Our target is ACG97_02775, a UPF0125 protein from Pseudomonadota. Its binding site spans several strands, the neighbouring loops and part of a helix, mixing hydrophobic side chains with charged ones.

Here is the target sequence: MTDRLQLEVAYARPERQLIVKLSLPAGTTAREAVLQSGIASEFADIDPAQLKLGIFGKAVPAEHVLRDRDRVEIYRPLQADPKEVRRRRAEAGKAE

And here is our starting design, a helical minibinder of 85 residues: GEKIIIEIFKNIAKFNKKILKKVTKILAKFIKENGLKVFLAVLKSVYKEAADMFKDFLKDYEDYSEKELEQQVEQALLLFKLRLQ

Folding the sequences together gives this model.
Amino acid sequence: MTDRLQLEVAYARPERQLIVKLSLPAGTTAREAVLQSGIASEFADIDPAQLKLGIFGKAVPAEHVLRDRDRVEIYRPLQADPKEVRRRRAEAGKAE
Amino acid sequence: GEKIIIEIFKNIAKFNKKILKKVTKILAKFIKENGLKVFLAVLKSVYKEAADMFKDFLKDYEDYSEKELEQQVEQALLLFKLRLQ
Repeated sequence: MTDRLQLEVAYARPERQLIVKLSLPAGTTAREAVLQSGIASEFADIDPAQLKLGIFGKAVPAEHVLRDRDRVEIYRPLQADPKEVRRRRAEAGKAE
Repeated sequence: GEKIIIEIFKNIAKFNKKILKKVTKILAKFIKENGLKVFLAVLKSVYKEAADMFKDFLKDYEDYSEKELEQQVEQALLLFKLRLQ
């Protein structure tokens, strides 16, 4: 009986994709897997203080406890453009 | 319409960066014009796993700017492509 999880941590941009494979103890969270992988140091646009994570395309909290063979996916944060936010609010108010 | 979505997802594993950018814009436009439900229905006919992923990525798509929608579509495409490898 093994208590270690075989995990992957993935981040992808059009020019660069990285999958890091990890063997970590049962009970490991998504945040812990991302930190242990070192993947955040490979991409300047990953902010380890504001991780947005998912598993197989479903968003999970960073404290989500992982299962064997999970792939933790790091999501790029939405870029809030002030001009687009103001336009979107104007459009939403018009539809109401 | 619908046929182009099917063709895109049947060939997604082969797409390079340039094609992925073009496909991203096509899908984002389709979703904007037809809605997420129509897109997901077409996608389920080809890849249920992709439909589940896109559903979660795009559930709030009505709040997205055009740039934000394209970013989310691009990210979902890239992550799904990695799943096929």

The binder meets the site mainly through helices 4 and 5, with a contribution from helix 2. Each variant is made from the best design so far, which we'll call the parent. Every structure, and every gain, loss or tie, is computed rather than measured.

## Variant 1

Here E68T, E74M and Q75I sharply lower predicted binding. All three sit in helix 5. In the parent, Glu68 lies against the target's Leu78, Glu74 forms a salt bridge with its Arg76, and Gln75 hydrogen-bonds to that arginine's backbone. Methionine and isoleucine side chains can't supply those polar links, which may be why no reliable complex emerges. We keep the starting design.

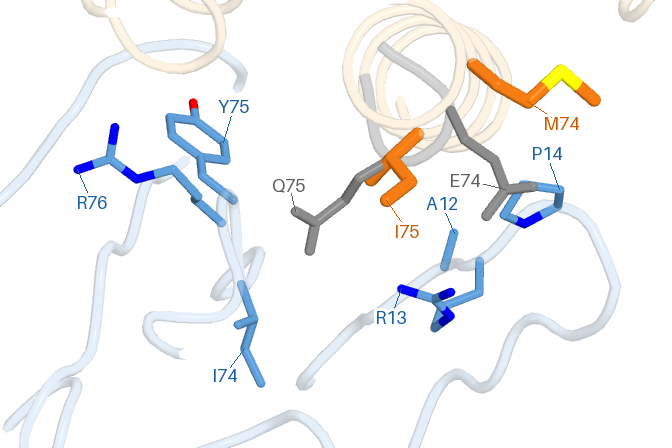
Q75I and E74M near target Pro14, Tyr75 and Arg76, with old side chains gray, new ones orange and target residues blue. In every panel, a dashed line is a polar contact in that particular model; only those that persist from model to model count as bonds in the text.

## Variant 2

With D56E, L58G and L79F in place, the binder is predicted to bind far worse. The parent's Asp56 hydrogen-bonds to the backbone of target Ala59, and its Leu79 rests on target Glu73 and Tyr75. Binder Leu58 has no consistent contact, but glycine there could destabilize helix 4. Without a dependable pose we can't separate these effects, and the parent stays.

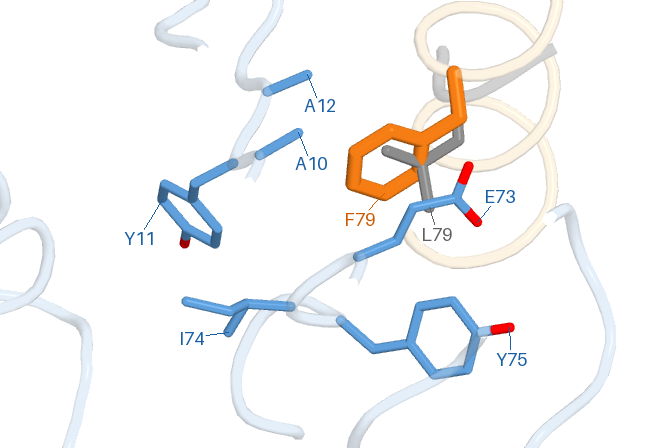
L79F beside target Ala10, Glu73 and Tyr75.

## Variant 3

Now the binder is changed by K17F, E62Q and D63K. What follows is better predicted binding. In helix 2, Lys17 lies against target Pro14 and Glu15, whereas Phe17 meets target Gln17. In helix 4, position 62 stays out of contact, and position 63 loses a backbone hydrogen bond to target Arg88. Elsewhere, binder Lys67 and Gln71 pick up target Asp81 and Gln79, so the benefit may come from a resettled interface. This becomes the parent.

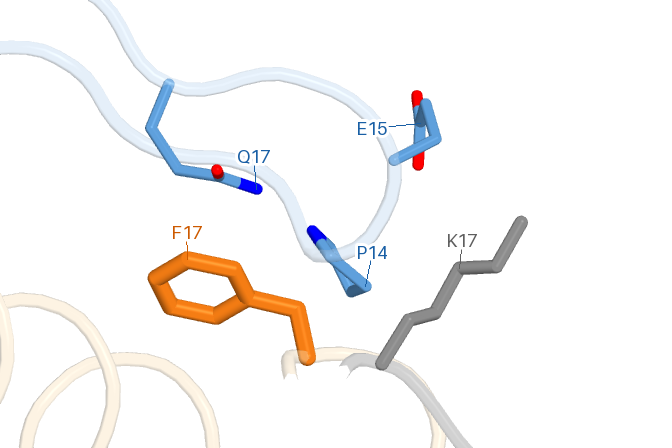
K17F with target Pro14, Glu15 and Gln17.

## Variant 4

Following L43V, A76R and L79F, we expect the target to be bound far more weakly than by the parent. Of the replaced residues, only Leu79 steadily touches the target. Trimming Leu43 in helix 3, or putting a long, charged arginine into helix 5, might disturb the binder's own packing, but the pose is too uncertain to tell. We keep none of these edits.

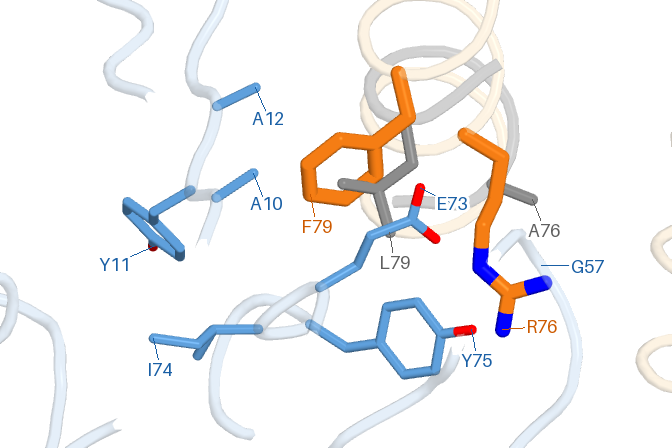
L79F and A76R near target Gly57, Glu73 and Tyr75.

## Variant 5

Given D56E, E74K and L78A, the variant is expected to fall far short of the parent. Binder Asp56 only grazes the target by now. Lysine at 74, though, replaces the partner of target Arg76 with a like charge, and alanine removes most of a leucine that covers target Ala12, Arg13 and Pro14. Either could explain why the binder finds no clear placement. The parent stands.

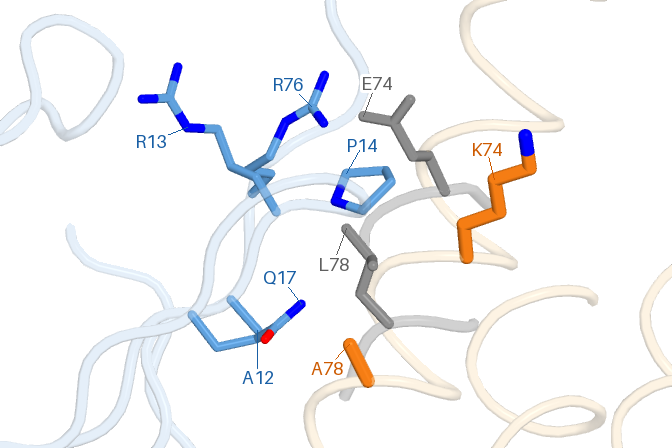
L78A and E74K by target Ala12, Pro14 and Arg76.

## Variant 6

For D56A, K67M, Q75M and L82Y, the model expects binding to fall steeply. The methionines remove a positive charge beside target Asp81 and the amide that bonds to the backbone of target Arg76. Tyrosine may also crowd target Gln17 and Ile19, where the parent's leucine fits. No trustworthy pose settles the matter, and we discard the set.

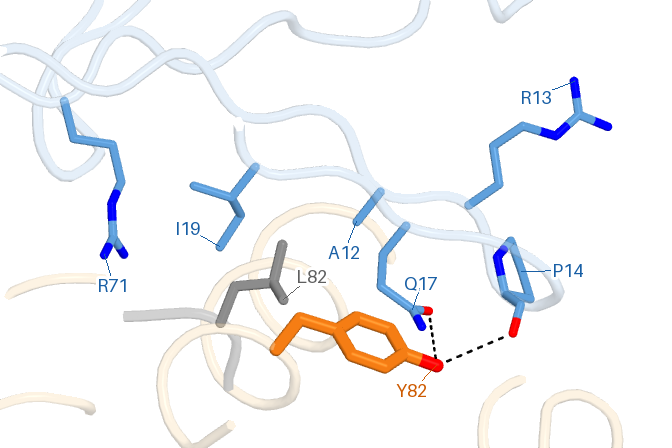
L82Y near target Gln17, Ile19 and Arg71.

## Variant 7

Here S65Y, E68V and E74Q greatly reduce computed binding. The parent's Ser65, in a loop, touches target Glu84, and its Glu68 touches target Leu78 and Ala80. The new contacts are unclear, but glutamine at 74 keeps glutamate's shape without its charge, so the salt bridge is one plausible loss. We return to the parent.

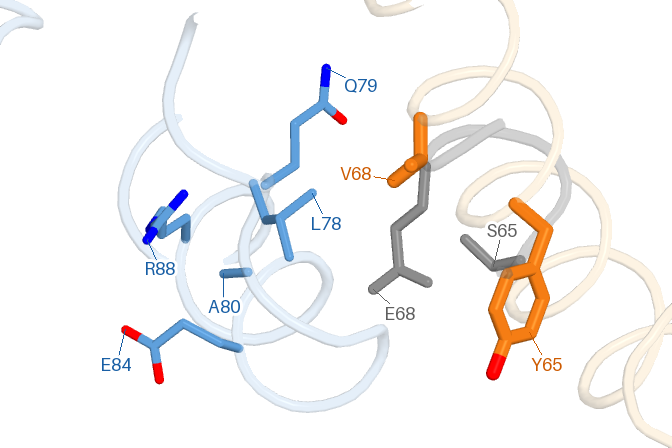
E68V and S65Y alongside target Leu78, Ala80 and Glu84.

## Variant 8

With E49D, E68R and Q71E in place, predicted binding is much poorer. Aspartate shortens a helix 4 side chain that reaches target Phe56, and arginine reverses the charge at 68. Glutamate at 71 can't donate a hydrogen bond, which could break that position's link to the backbone of target Gln79. The complex is unresolved, and the parent remains.

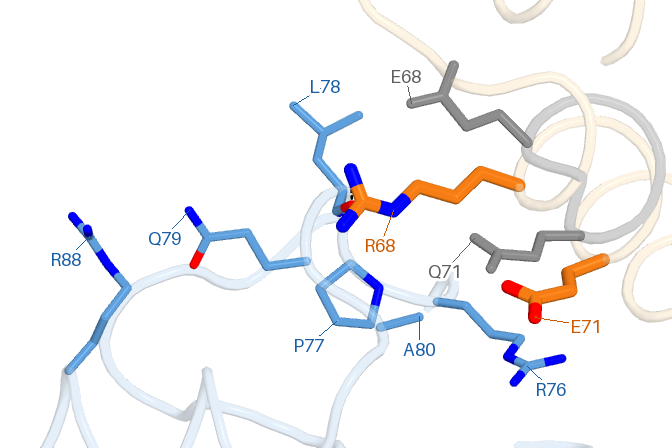
E68R and Q71E around target Leu78, Gln79 and Arg88.

## Variant 9

Next the binder takes F57Y, Q71P, E74Q and L82R. The predicted result is a severe impairment. Tyrosine adds a hydroxyl to a ring lying on target Gly57 and Tyr75. Proline may kink helix 5, glutamine forfeits the salt bridge, and arginine brings charge toward the target's hydrophobic Ile19. With several suspects and no credible pose, we stay with the parent.

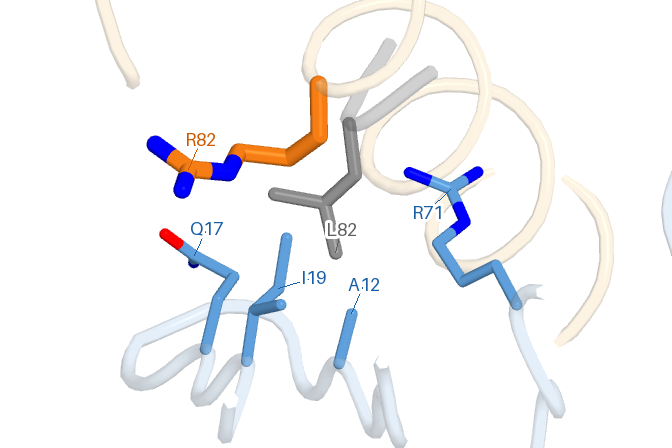
L82R beside target Gln17, Ile19 and Arg71.

## Variant 10

Following F17E, K67D and L79V, the target is predicted to be bound about as well as by the parent. Binder position 17 moves from target Gln17 to Pro14 and the like-charged Glu15. Position 67 gives up target Asp81, and Val79 keeps target Tyr75 but loses Glu73. These look like costs, so the contacts don't explain the tie. The edits aren't carried forward.

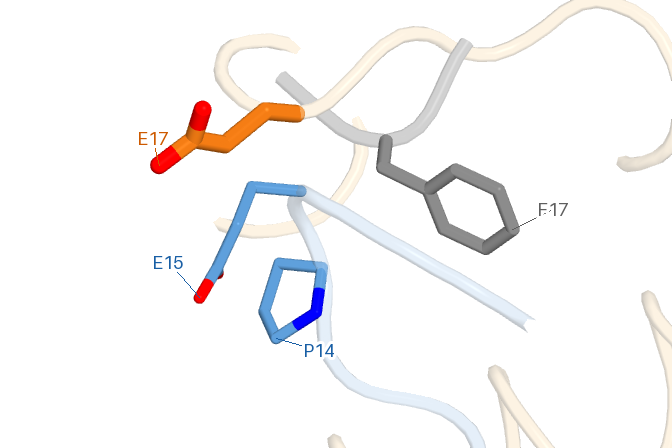
F17E by target Pro14 and Glu15, with the old binder laid onto the new pose.

## Variant 11

Given K63E, Q71R and R83E, we expect binding far below the parent's. Position 63 still only brushes target Arg88. But binder Arg71 loses the hydrogen bond to target Gln79 and approaches target Arg76, while binder Glu83 sits near target Glu73. Repulsion at both places is a reasonable inference, and binder Lys67 and Glu68 lose contacts too. We keep the parent.

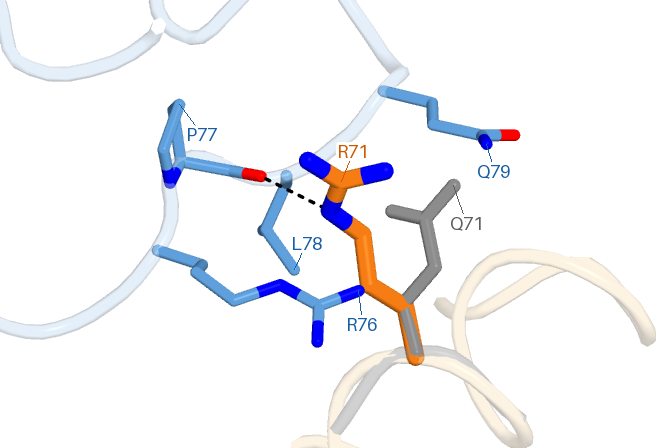
Q71R near target Arg76 and Gln79, with the old binder superimposed on the new pose.

## Variant 12

For E49L, F57Q, S65V and E74I, the prediction is a large drop in binding. Hydrophobic side chains replace polar ones facing target Phe56, Glu84 and Arg76, while helix 4 loses its ring against target Gly57 and Tyr75. No convincing pose appears, perhaps because ring and salt bridge go together. The parent is retained.

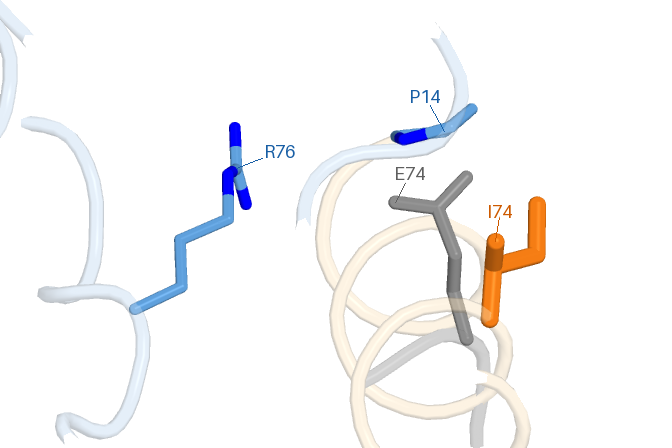
E74I with target Pro14 and Arg76.

## Variant 13

Here L79F, K81R and R83Y raise predicted binding. All lie near the end of helix 5. Phe79 keeps leucine's contacts with target Glu73 and Tyr75 and also reaches the target's strand at Ala10, Tyr11 and Ala12. Binder Tyr83, like the arginine before it, lies on target Phe56, while position 81 stays off the interface.

Broader aromatic packing may explain the gain, although binder Phe17 and Met53 lose contacts. Notice that L79F also appears in variants 2 and 4, so its companions probably matter. This is our new parent.

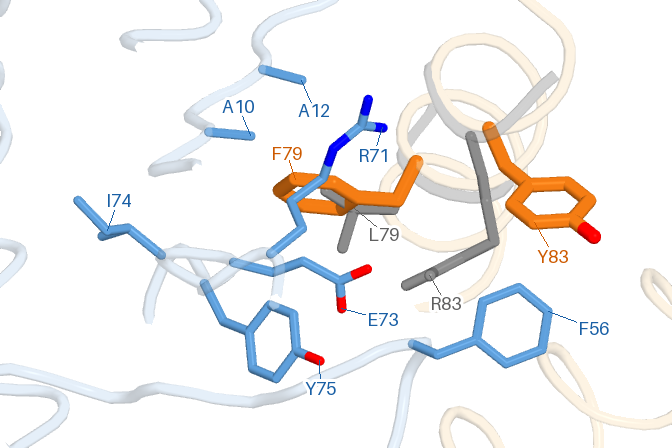
L79F and R83Y among target Ala10, Phe56, Glu73 and Tyr75.

## Variant 14

With D56S, S65A, K67S and E74R in place, the binder is modelled as binding far worse. The parent's Ser65 and Lys67 make only glancing contact, but its Asp56 rests against target Gly57 and Lys58. Arginine at 74 would face target Arg76, plausibly turning attraction into repulsion, though the placement is uncertain. We drop these edits.

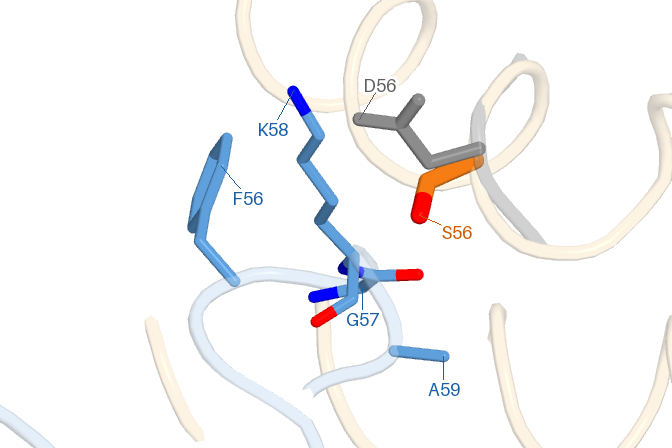
D56S near target Gly57, Lys58 and Ala59, with the variant laid onto the earlier design's pose.

## Variant 15

The binder now receives F17Y, E49Y, L78W and L82Y. A large loss of predicted binding follows. In the parent, Phe17 touches target Pro14 and Glu49 skims target Phe56. The two leucines cover target Ala12 through Pro14, along with Gln17 and Ile19. Large rings may not fit in their place, although we have no reliable pose to check. The parent stays.

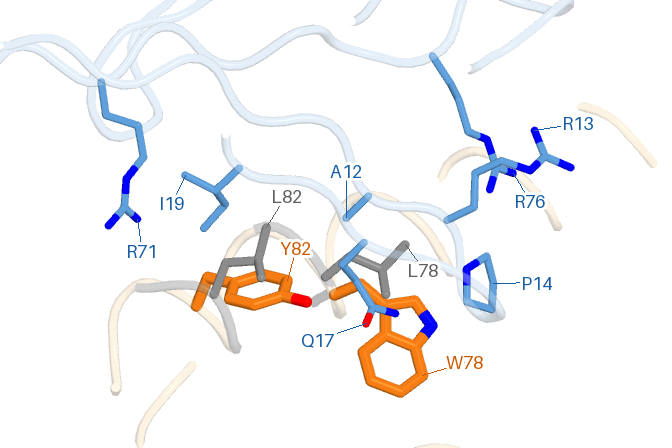
L82Y and L78W by target Arg13, Pro14, Gln17 and Ile19.

## Variant 16

Following F17V, L20F, K44A and Q72M, we expect the target to be bound better than by the parent. In helix 2, Val17 keeps target Pro14 and adds Glu15, Phe20 offers that proline a ring in place of leucine, and Lys21 now reaches it too. Binder Met72 gives target Leu78 a more hydrophobic neighbour than glutamine, while position 44, in helix 3, has no steady contact. Better packing at either patch could outweigh small contact losses elsewhere. All four edits go forward.

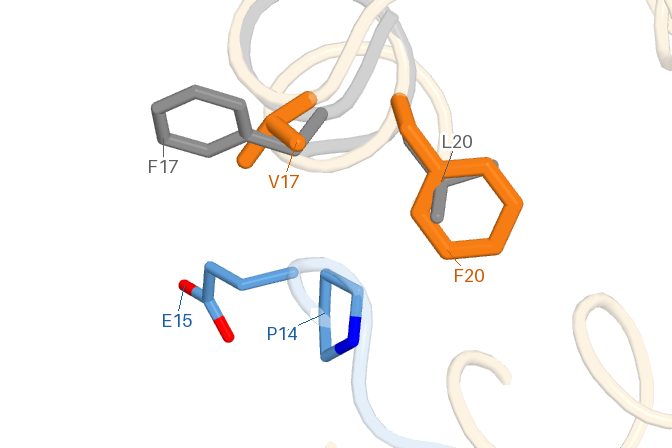
F17V and L20F beside target Pro14 and Glu15.

## Variant 17

Given E68S, L78Y and Y83I, the variant is expected to bind far less well than the parent. Binder Glu68 is only marginally in contact here. Tyrosine at 78 may crowd target Ala12 through Pro14, and isoleucine takes away the aromatic partner of target Phe56. The pose is too doubtful to choose between them, and we keep the parent.

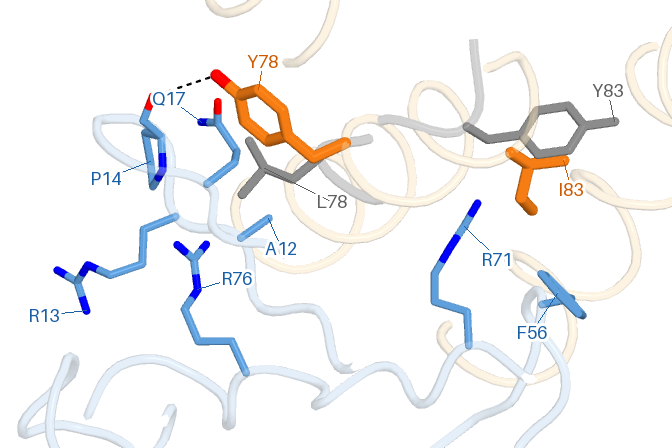
L78Y and Y83I near target Ala12, Pro14 and Phe56.

## What the predictions favor

The best design is variant 16, which also carries the edits of variants 3 and 13, with valine superseding phenylalanine at 17. It forms a confidently modelled interface and is predicted to bind far better than the start.

Here is its sequence: GEKIIIEIFKNIAKFNVKIFKKVTKILAKFIKENGLKVFLAVLASVYKEAADMFKDFLKDYQKYSEKELEQMVEQALLFFRLYLQ

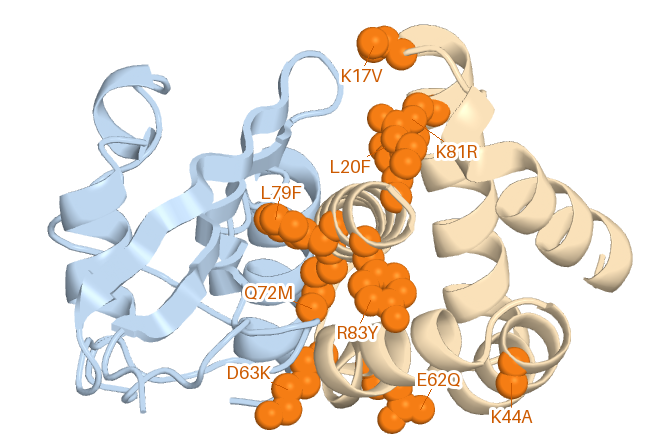
The whole final complex, with the target pale blue, the binder pale orange and side chains that differ from the start as orange spheres.

So what does this target want? Edits always come in groups here, so each preference is an inference. Along binder helix 5, the predictions favor a polar stretch: Glu74 pairing with target Arg76, and Gln71 and Gln75 bonding to the target's backbone. Beyond it they favor leucines at 78 and 82, with rings at 79 and 83 against target Tyr75 and Phe56. Binder Asp56 and Phe57 hold the target's loop around Gly57, Met72 meets target Leu78, and Val17, Phe20 and Lys21 gather around target Pro14, with the lysine pairing with target Glu15. Binder positions 17 and 79 accept some variety.

The predictions argue against removing the binder's negative charge at 74, replacing its glutamines at 71 and 75, or making 57 more polar. They also disfavor large rings at 78 and 82, alanine at 78, arginine at 82, glycine or proline within the contacting helices, and like charges beside the target's Arg76 or Glu73.